# Mutating a minibinder against a DUF2591 domain-containing protein

The target is a DUF2591 domain-containing protein from Burkholderiales.

Target sequence, possibly a single domain: MKVAELEGALLDYWVARAEFPDMPERAVALKAIPFSSSWQHGGPIIGRALISVLYGPVDSLTEPGYWTGFIRPSDDEGYDGPTQLVAAMRAYVTSKFGHEVPEVSL

Starting binder: SEEELKRKLDRALEVYREEGIEAAKEEAERVLEESGYSDEAIEIALKAVDYIRDGEYEEAIDEMAKLAHLLGSTRPIVFLADLQEEVQEAAA

Predicted structure:
């Protein structure tokens, strides 16, 4: 499964895998932590991992923008998301596991 | 502090190993009260312990999610996740 497509509980699962790598089994429960939708939980990761988040260019006044996350030294491309946290957490997961992760059943 | 909370909750996990889940529940309640958590947060955490004890792991995870939305610290949720893993391993 592509990290760029992770969202919700699946994204939070892989963030938990990245945060607590010594016991992968923890992530089944720790996906309960809303890393990708709560600044209280996702914000500290951004600071520790030195994640950059940029608002993307929008060519139309009627289209919503997007956010791009990346880690220094940055890849040529960042990881897009509809929110700052989703973009940042996708970048974080990629930094730990690469662009694709195993499919998991939650 | 987050480190002090972690040490106290790690102690509660040791209480589970030494004395069982009801003793761990009492110790976790004491730690959370000492740490200044609301009655609502403590009730949710203890309900998660009850679900873990009863093998209702999906229900326990639902309570952990409620708790995570209430708290800024992840330490109580990590404690519950660790307790659940140990209970599951003992049941296997």
């Amino acid at each position: 499964m592509k990290v760029a497509e992770l969202e919700g509980a699946l994204l939070d699962y892989w963030v938990a895998r990245a945060e607590f790598p010594d016991m992968p089994e923890r992530a089944v429960a720790l996906k309960a932590i809303p890393f990708s939708s709560s600044w209280q939980h996702g914000g500290p990761i951004i600071g520790r991992a030195l994640i950059s988040v940029l608002y993307g260019p929008v060519d139309s006044l009627t289209e919503p923008g997007y956010w791009t996350g990346f880690i220094r030294p940055s890849d040529d491309e960042g990881y897009d998301g509809p929110t700052q946290l989703v973009a940042a957490m996708r970048a974080y997961v990629t930094s730990k596991f690469g662009h694709e992760v195993p499919e998991v059943s939650l | 502090s987050e480190e002090e909370l972690k040490r106290k909750l790690d102690r509660a996990l040791e209480v589970y190993r030494e004395e069982g889940i009801e003793a761990a529940k009492e110790e976790a309640e004491r730690v959370l009260e000492e740490s200044g958590y609301s009655d609502e947060a403590i009730e949710i955490a203890l309900k998660a312990v009850d679900y873990i004890r009863d093998g209702e792991y999906e229900e326990a995870i639902d309570e952990m999610a409620k708790l995570a939305h209430l708290l800024g610290s992840t330490r109580p949720i990590v404690f519950l996740a660790d307790l659940q893993e140990e209970v599951q391993e003992a049941a296997a």

All structures and binding effects here are computed, not measured.

## Trial 1

Q: Does the p.Met64Leu/p.Thr74Ile/p.Glu85Tyr binder hold the target more tightly than the starting design does?

A: Yes, far more tightly, by prediction, and it becomes the working design. In binder helix 5, Thr74 lies against target Ile33 and His41, whereas Ile74 meets target Phe20 and Ile33, plausibly a better hydrophobic match. Binder Leu64 (helix 4) and Tyr85 (helix 5) keep their predecessors' target partners, Ala29 and Glu25, and tyrosine may relieve repulsion between two glutamates. This trial alone cannot apportion the credit.

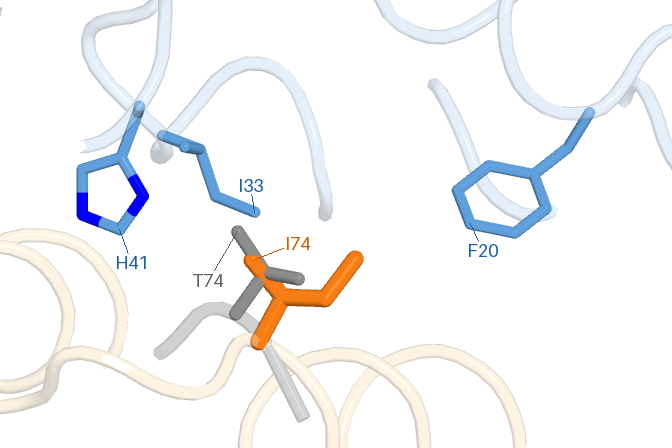
Binder p.Thr74Ile, with the old side chain gray, the new one orange, and target Phe20, Ile33 and His41 blue. Each close-up shows one of several predicted models, with close polar atoms joined by dashes; only those that persist from model to model count as bonds in the text.

## Trial 2

Q: Quick check on p.Val78Ala: gain, loss, or wash?

A: A large predicted loss. In binder helix 5, Val78 rests on target Arg26 and Leu30, while alanine touches target Phe20 instead. Binder Tyr85 picks up target Met23, but binder Ile61 loses target Lys31. Alanine is probably too small to fill valine's space.

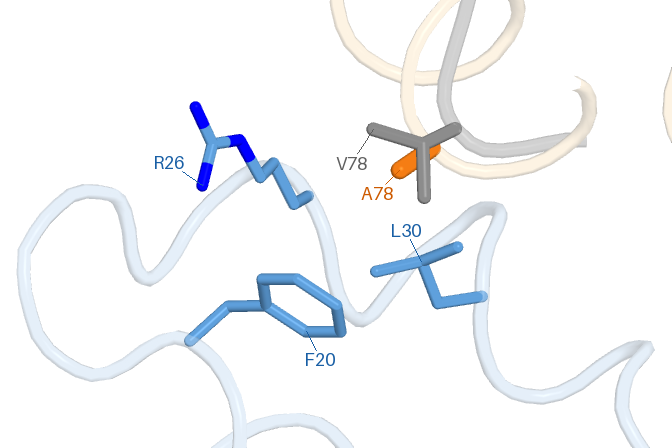
Binder p.Val78Ala with target Phe20, Arg26 and Leu30.

## Trial 3

Q: Suppose someone swaps in p.Leu64Ala/p.His69Asn/p.Tyr85Arg. Is that an upgrade for binding?

A: No, a steep predicted downgrade. Binder Leu64 and Tyr85 normally contact target Ala29 and Glu25, and His69 in binder helix 4 grazes target Pro34. The variant cannot be placed reliably, so lost hydrophobic packing is only a possible cause.

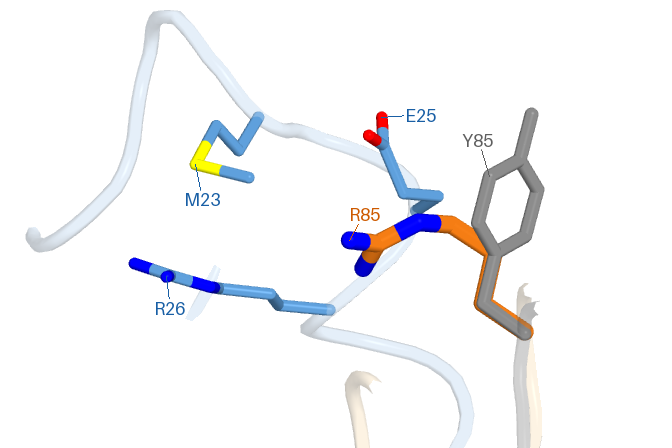
Binder p.Tyr85Arg, overlaid on the earlier pose, with target Met23, Glu25 and Arg26.

## Trial 4

Q: Could you please check whether p.Leu71Thr makes a better binder than the working design?

A: Yes, it is predicted to be the better binder, and Thr71 joins the working design. In the binder loop between helices 4 and 5, Leu71 only brushes target Gln40 and His41. Thr71 makes a backbone hydrogen bond to that histidine, as Leu71 does in the starting design, and binder Ile77 gains contact with target Leu30. The smaller, polar residue may help the loop settle.

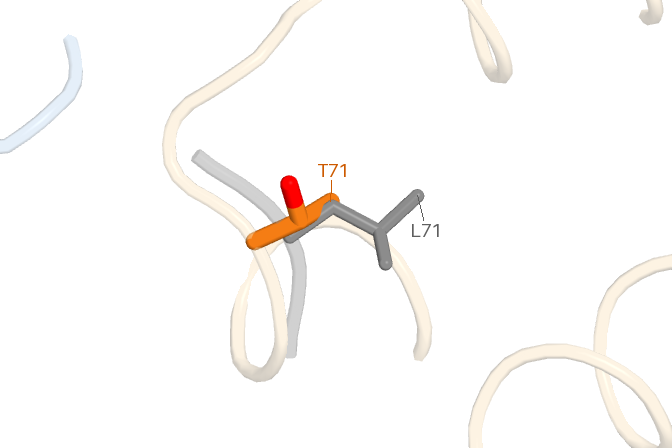
Binder p.Leu71Thr, with no target residue near enough to draw.

## Trial 5

Q: Does the p.Ala68His variant bind more tightly than the working design does?

A: No, it is expected to bind far less tightly. Ala68, in binder helix 4, sits against target Ile33 and forms a backbone hydrogen bond to target His41. Histidine yields no dependable binding arrangement, perhaps because its ring cannot fit where the chains approach so closely.

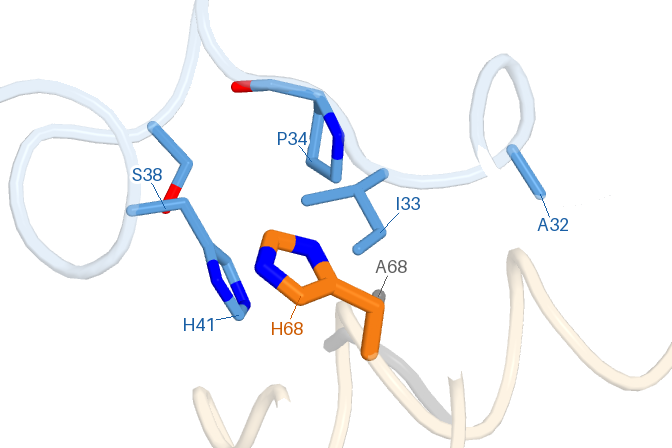
Binder p.Ala68His, overlaid on the earlier pose, with target Ala32, Ile33, Pro34 and His41.

## Trial 6

Q: Is p.Ala65Val/p.Ala81Gln/p.Asp82Gln a gain, a loss, or a wash?

A: A large computed loss. Ala65 in binder helix 4 skims target Ala32. In helix 5, binder Ala81 meets target Leu30, and binder Asp82 forms a salt bridge with target Arg26. The variant's placement is uncertain, but enlarging the alanines or removing the negative charge could each be costly.

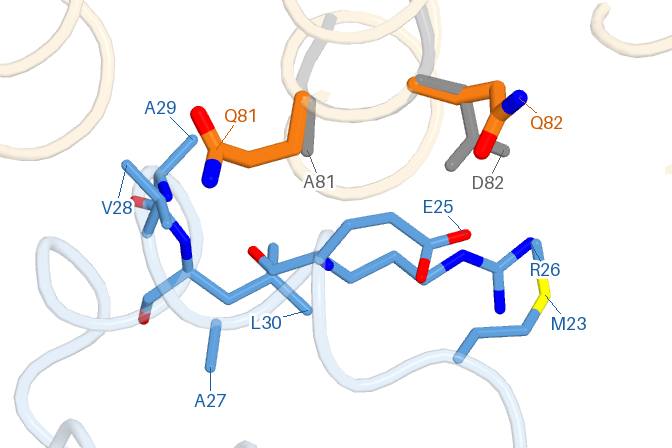
Binder p.Ala81Gln/p.Asp82Gln, overlaid on the earlier pose, with target residues including Arg26 and Leu30.

## Trial 7

Q: Would swapping in p.Leu9Phe be an upgrade for binding?

A: No, the prediction is more of a wash, so Leu9 stays. Neither side chain at this site in binder helix 1 touches the target consistently, which probably explains the indifference.

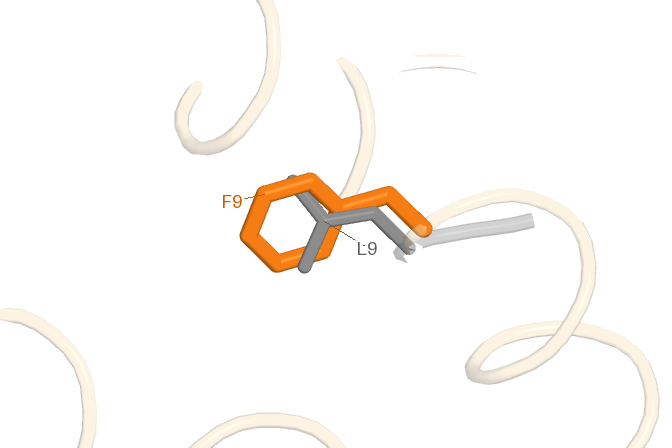
Binder p.Leu9Phe, with no target residue near enough to draw.

## Trial 8

Q: Is the p.Thr71Glu/p.Gly72Asn/p.Ile74Lys version a better binder than the working design?

A: No, it is modelled as a much poorer binder. Beforehand, binder Thr71 hydrogen-bonds to target His41, its loop neighbor Gly72 grazes target Gln40 and His41, and binder Ile74 covers target Phe20 and Ile33. Afterward, no convincing complex emerges. A charged lysine on that hydrophobic patch is a reasonable suspect, though the loop mutations may contribute.

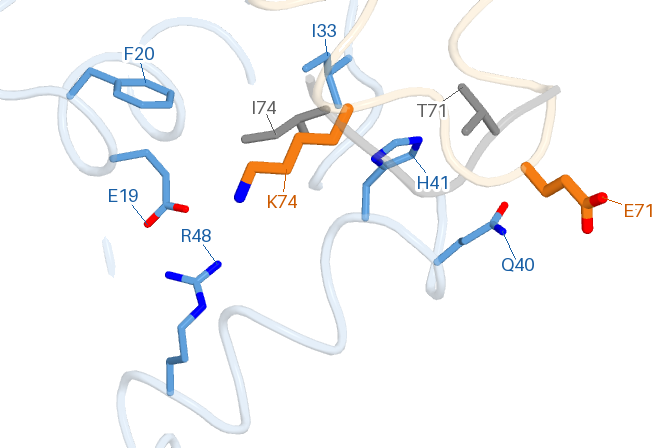
Binder p.Thr71Glu/p.Ile74Lys, overlaid on the earlier pose, with target Phe20, Ile33, Gln40 and His41.

## Trial 9

Q: Does the p.Thr71Glu/p.Gly72Asn/p.Tyr85Phe variant bind more tightly than the working design does?

A: No, less tightly, as modelled. Binder Glu71 lacks threonine's backbone hydrogen bond to target His41, and binder Ile77 loses target Leu30. Binder Asn72 stays as marginal as glycine, while Phe85 keeps target Glu25 and adds target Met23. The same loop mutations accompany a larger drop in trial 8, which strengthens the suspicion of binder Lys74.

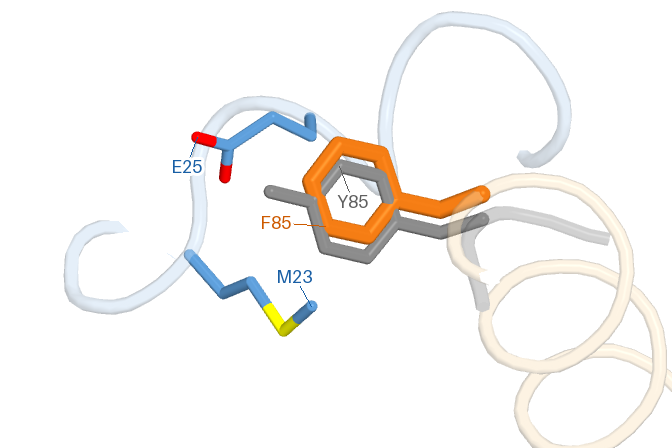
Binder p.Tyr85Phe with target Met23 and Glu25.

## Trial 10

Q: Quick check on p.Ile61Trp/p.Ala68Thr/p.Ala81His: gain, loss, or wash?

A: A heavy predicted loss. Ile61 in binder helix 4 ordinarily contacts target Ala29 and Lys31, while binder Ala68 and Ala81 nestle against target Ile33 and Leu30. All three replacements are bulkier, suggesting crowding, but there is no trustworthy structure to show where.

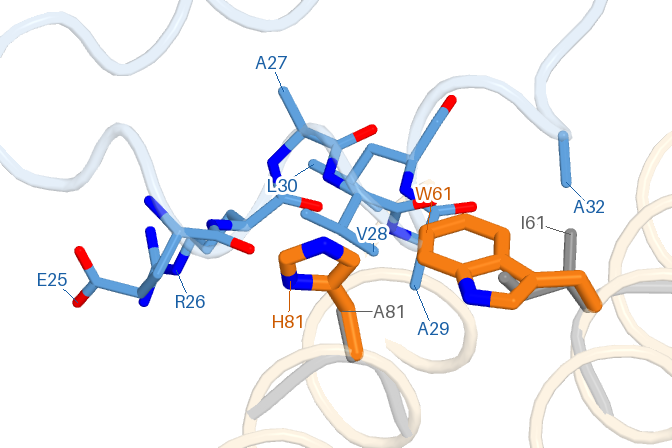
Binder p.Ile61Trp/p.Ala81His, overlaid on the earlier pose, with target Glu25 through Leu30 and Ala32.

## Trial 11

Q: Suppose someone introduces p.Leu64Val/p.Val78Ile/p.Gln84Arg. Is that an upgrade?

A: No, a large computed downgrade. Binder Val64 only skims target Ala29 and Ala32, whereas leucine rests on the former. Binder Ile78 keeps valine's contact with target Phe20 but loses target Arg26 and Leu30, and binder Ile61 loses target Lys31. Position 84 in binder helix 5 grazes target Ala29 either way. Shape seems to matter even among similar hydrophobic residues.

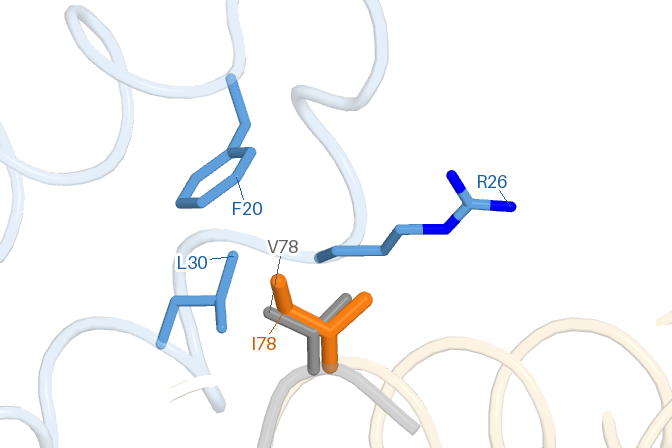
Binder p.Val78Ile with target Phe20, Arg26 and Leu30.

## Trial 12

Q: Could you check whether the p.Leu64Trp version is a better binder than the working design?

A: No, it is predicted to be far poorer. Binder Leu64 lies against target Ala29, and with tryptophan the complex becomes uncertain. The broad, rigid ring probably needs more room than this spot on the target helix offers.

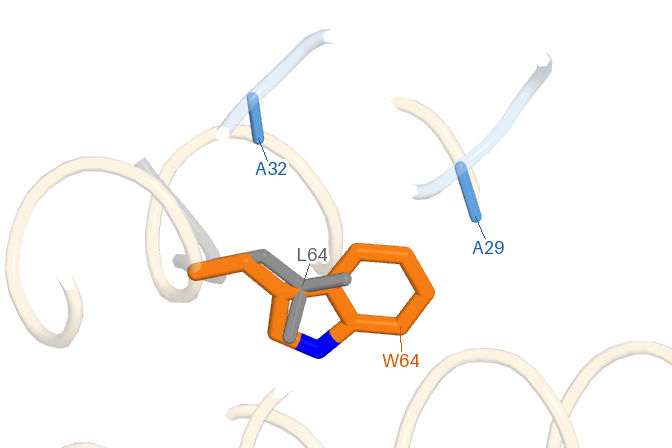
Binder p.Leu64Trp with target Ala29 and Ala32.

## Trial 13

Q: Does the p.Val78Ile/p.Ala81Trp/p.Tyr85Met variant bind more tightly than the working design does?

A: No, far less tightly, by prediction. Binder Val78 and Ala81 share target Leu30, and binder Tyr85 meets target Glu25. The variant has no reliable placement. Tryptophan in an alanine's space could push binder helix 5 away, but its effect is not isolated.

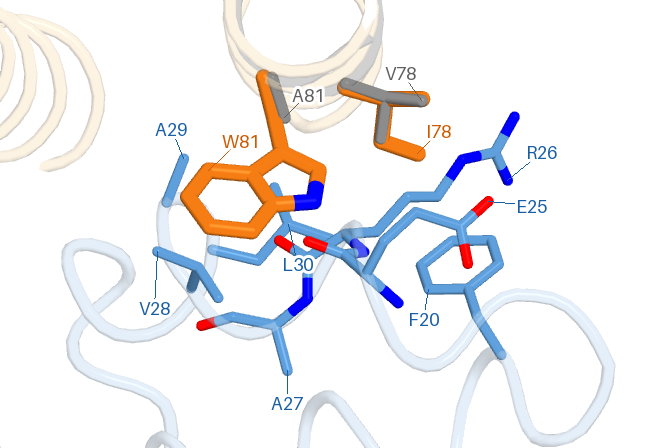
Binder p.Val78Ile/p.Ala81Trp, overlaid on the earlier pose, with target residues including Phe20, Arg26 and Leu30.

## Trial 14

Q: Gain, loss, or wash for p.His69Leu?

A: A large modelled loss. Binder His69 only brushes target Pro34, and leucine finds no steady partner. Yet the binder shifts: its Thr71 loses the hydrogen bond to target His41, and its Val78 leaves target Arg26 and Leu30. The histidine's faint contact does not explain so large an effect.

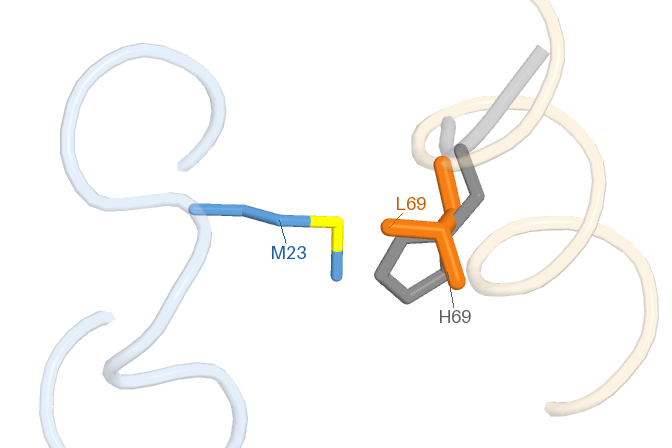
Binder p.His69Leu, with the old binder overlaid on the new pose, and target Met23.

## Trial 15

Q: Suppose someone swaps in p.Ile74Thr. Would that be an upgrade for binding?

A: No, a steep predicted downgrade. Binder Ile74 presses against target Phe20 and Ile33, whereas threonine merely grazes them and target His41. Binder Ile77 also loses target Leu30. This reversal isolates one mutation from trial 1 and supports the inference that the patch prefers a fully hydrophobic partner.

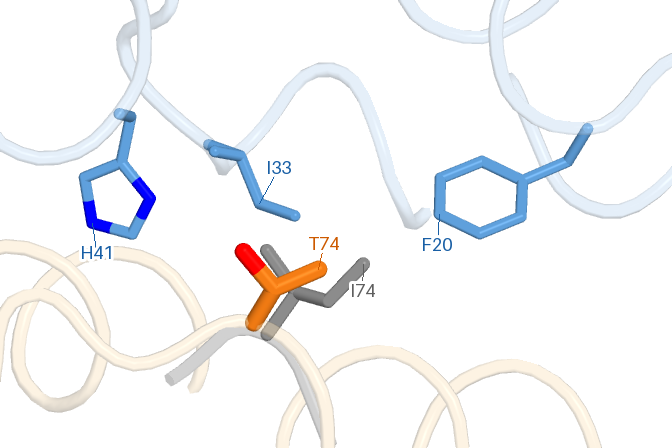
Binder p.Ile74Thr with target Phe20, Ile33 and His41.

## Trial 16

Q: Is the p.Ala68Ser/p.Val78Ile/p.Gln84Thr version a better binder than the working design?

A: No, it is expected to be much poorer. Binder Ala68 normally meets target Ile33 and His41, Val78 spans target Phe20, Arg26 and Leu30, and Gln84 hardly reaches target Ala29. The new contacts are too uncertain to read. Serine's polarity or isoleucine's extra bulk may disturb a close fit.

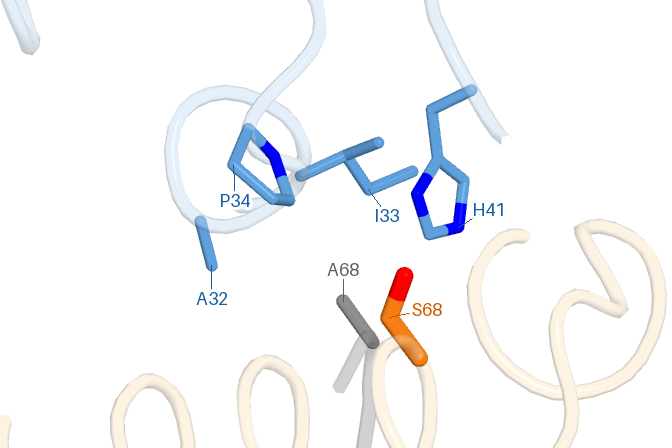
Binder p.Ala68Ser with target Ala32, Ile33, Pro34 and His41.

## What this target wants from a binder

The best design comes from trial 4, carries p.Met64Leu/p.Leu71Thr/p.Thr74Ile/p.Glu85Tyr, and is predicted to bind far better than the start, with a confidently modelled interface.

Final binder: SEEELKRKLDRALEVYREEGIEAAKEEAERVLEESGYSDEAIEIALKAVDYIRDGEYEEAIDELAKLAHLTGSIRPIVFLADLQYEVQEAAA

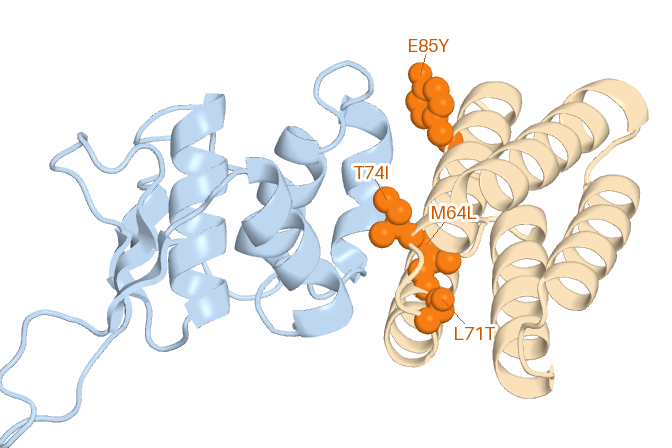
The final complex, with the target pale blue, the binder pale orange, and side chains that differ from the start as orange spheres.

The predictions favor a closely fitted hydrophobic face on binder helices 4 and 5. Single mutations support binder Ile74 against target Phe20 and Ile33, Val78 against target Phe20, Arg26 and Leu30, Leu64 against target Ala29, and a small Ala68 against target Ile33. Binder Ile61, Ile77 and Ala81 complete this face, though none is tested alone.

Around it, the favored design makes backbone hydrogen bonds from binder Ala68 and Thr71 to target His41, pairs binder Asp82 with target Arg26, lays binder Tyr85 against target Glu25, and retains binder His69.

On the binder, the predictions argue against large rings at 64 or 68, leucine at 69, polar residues at 74, and alanine at 78. Isoleucine at 78, bulk at 81 and loss of charge at 82 also look unfavorable, although that evidence comes only from combined mutations.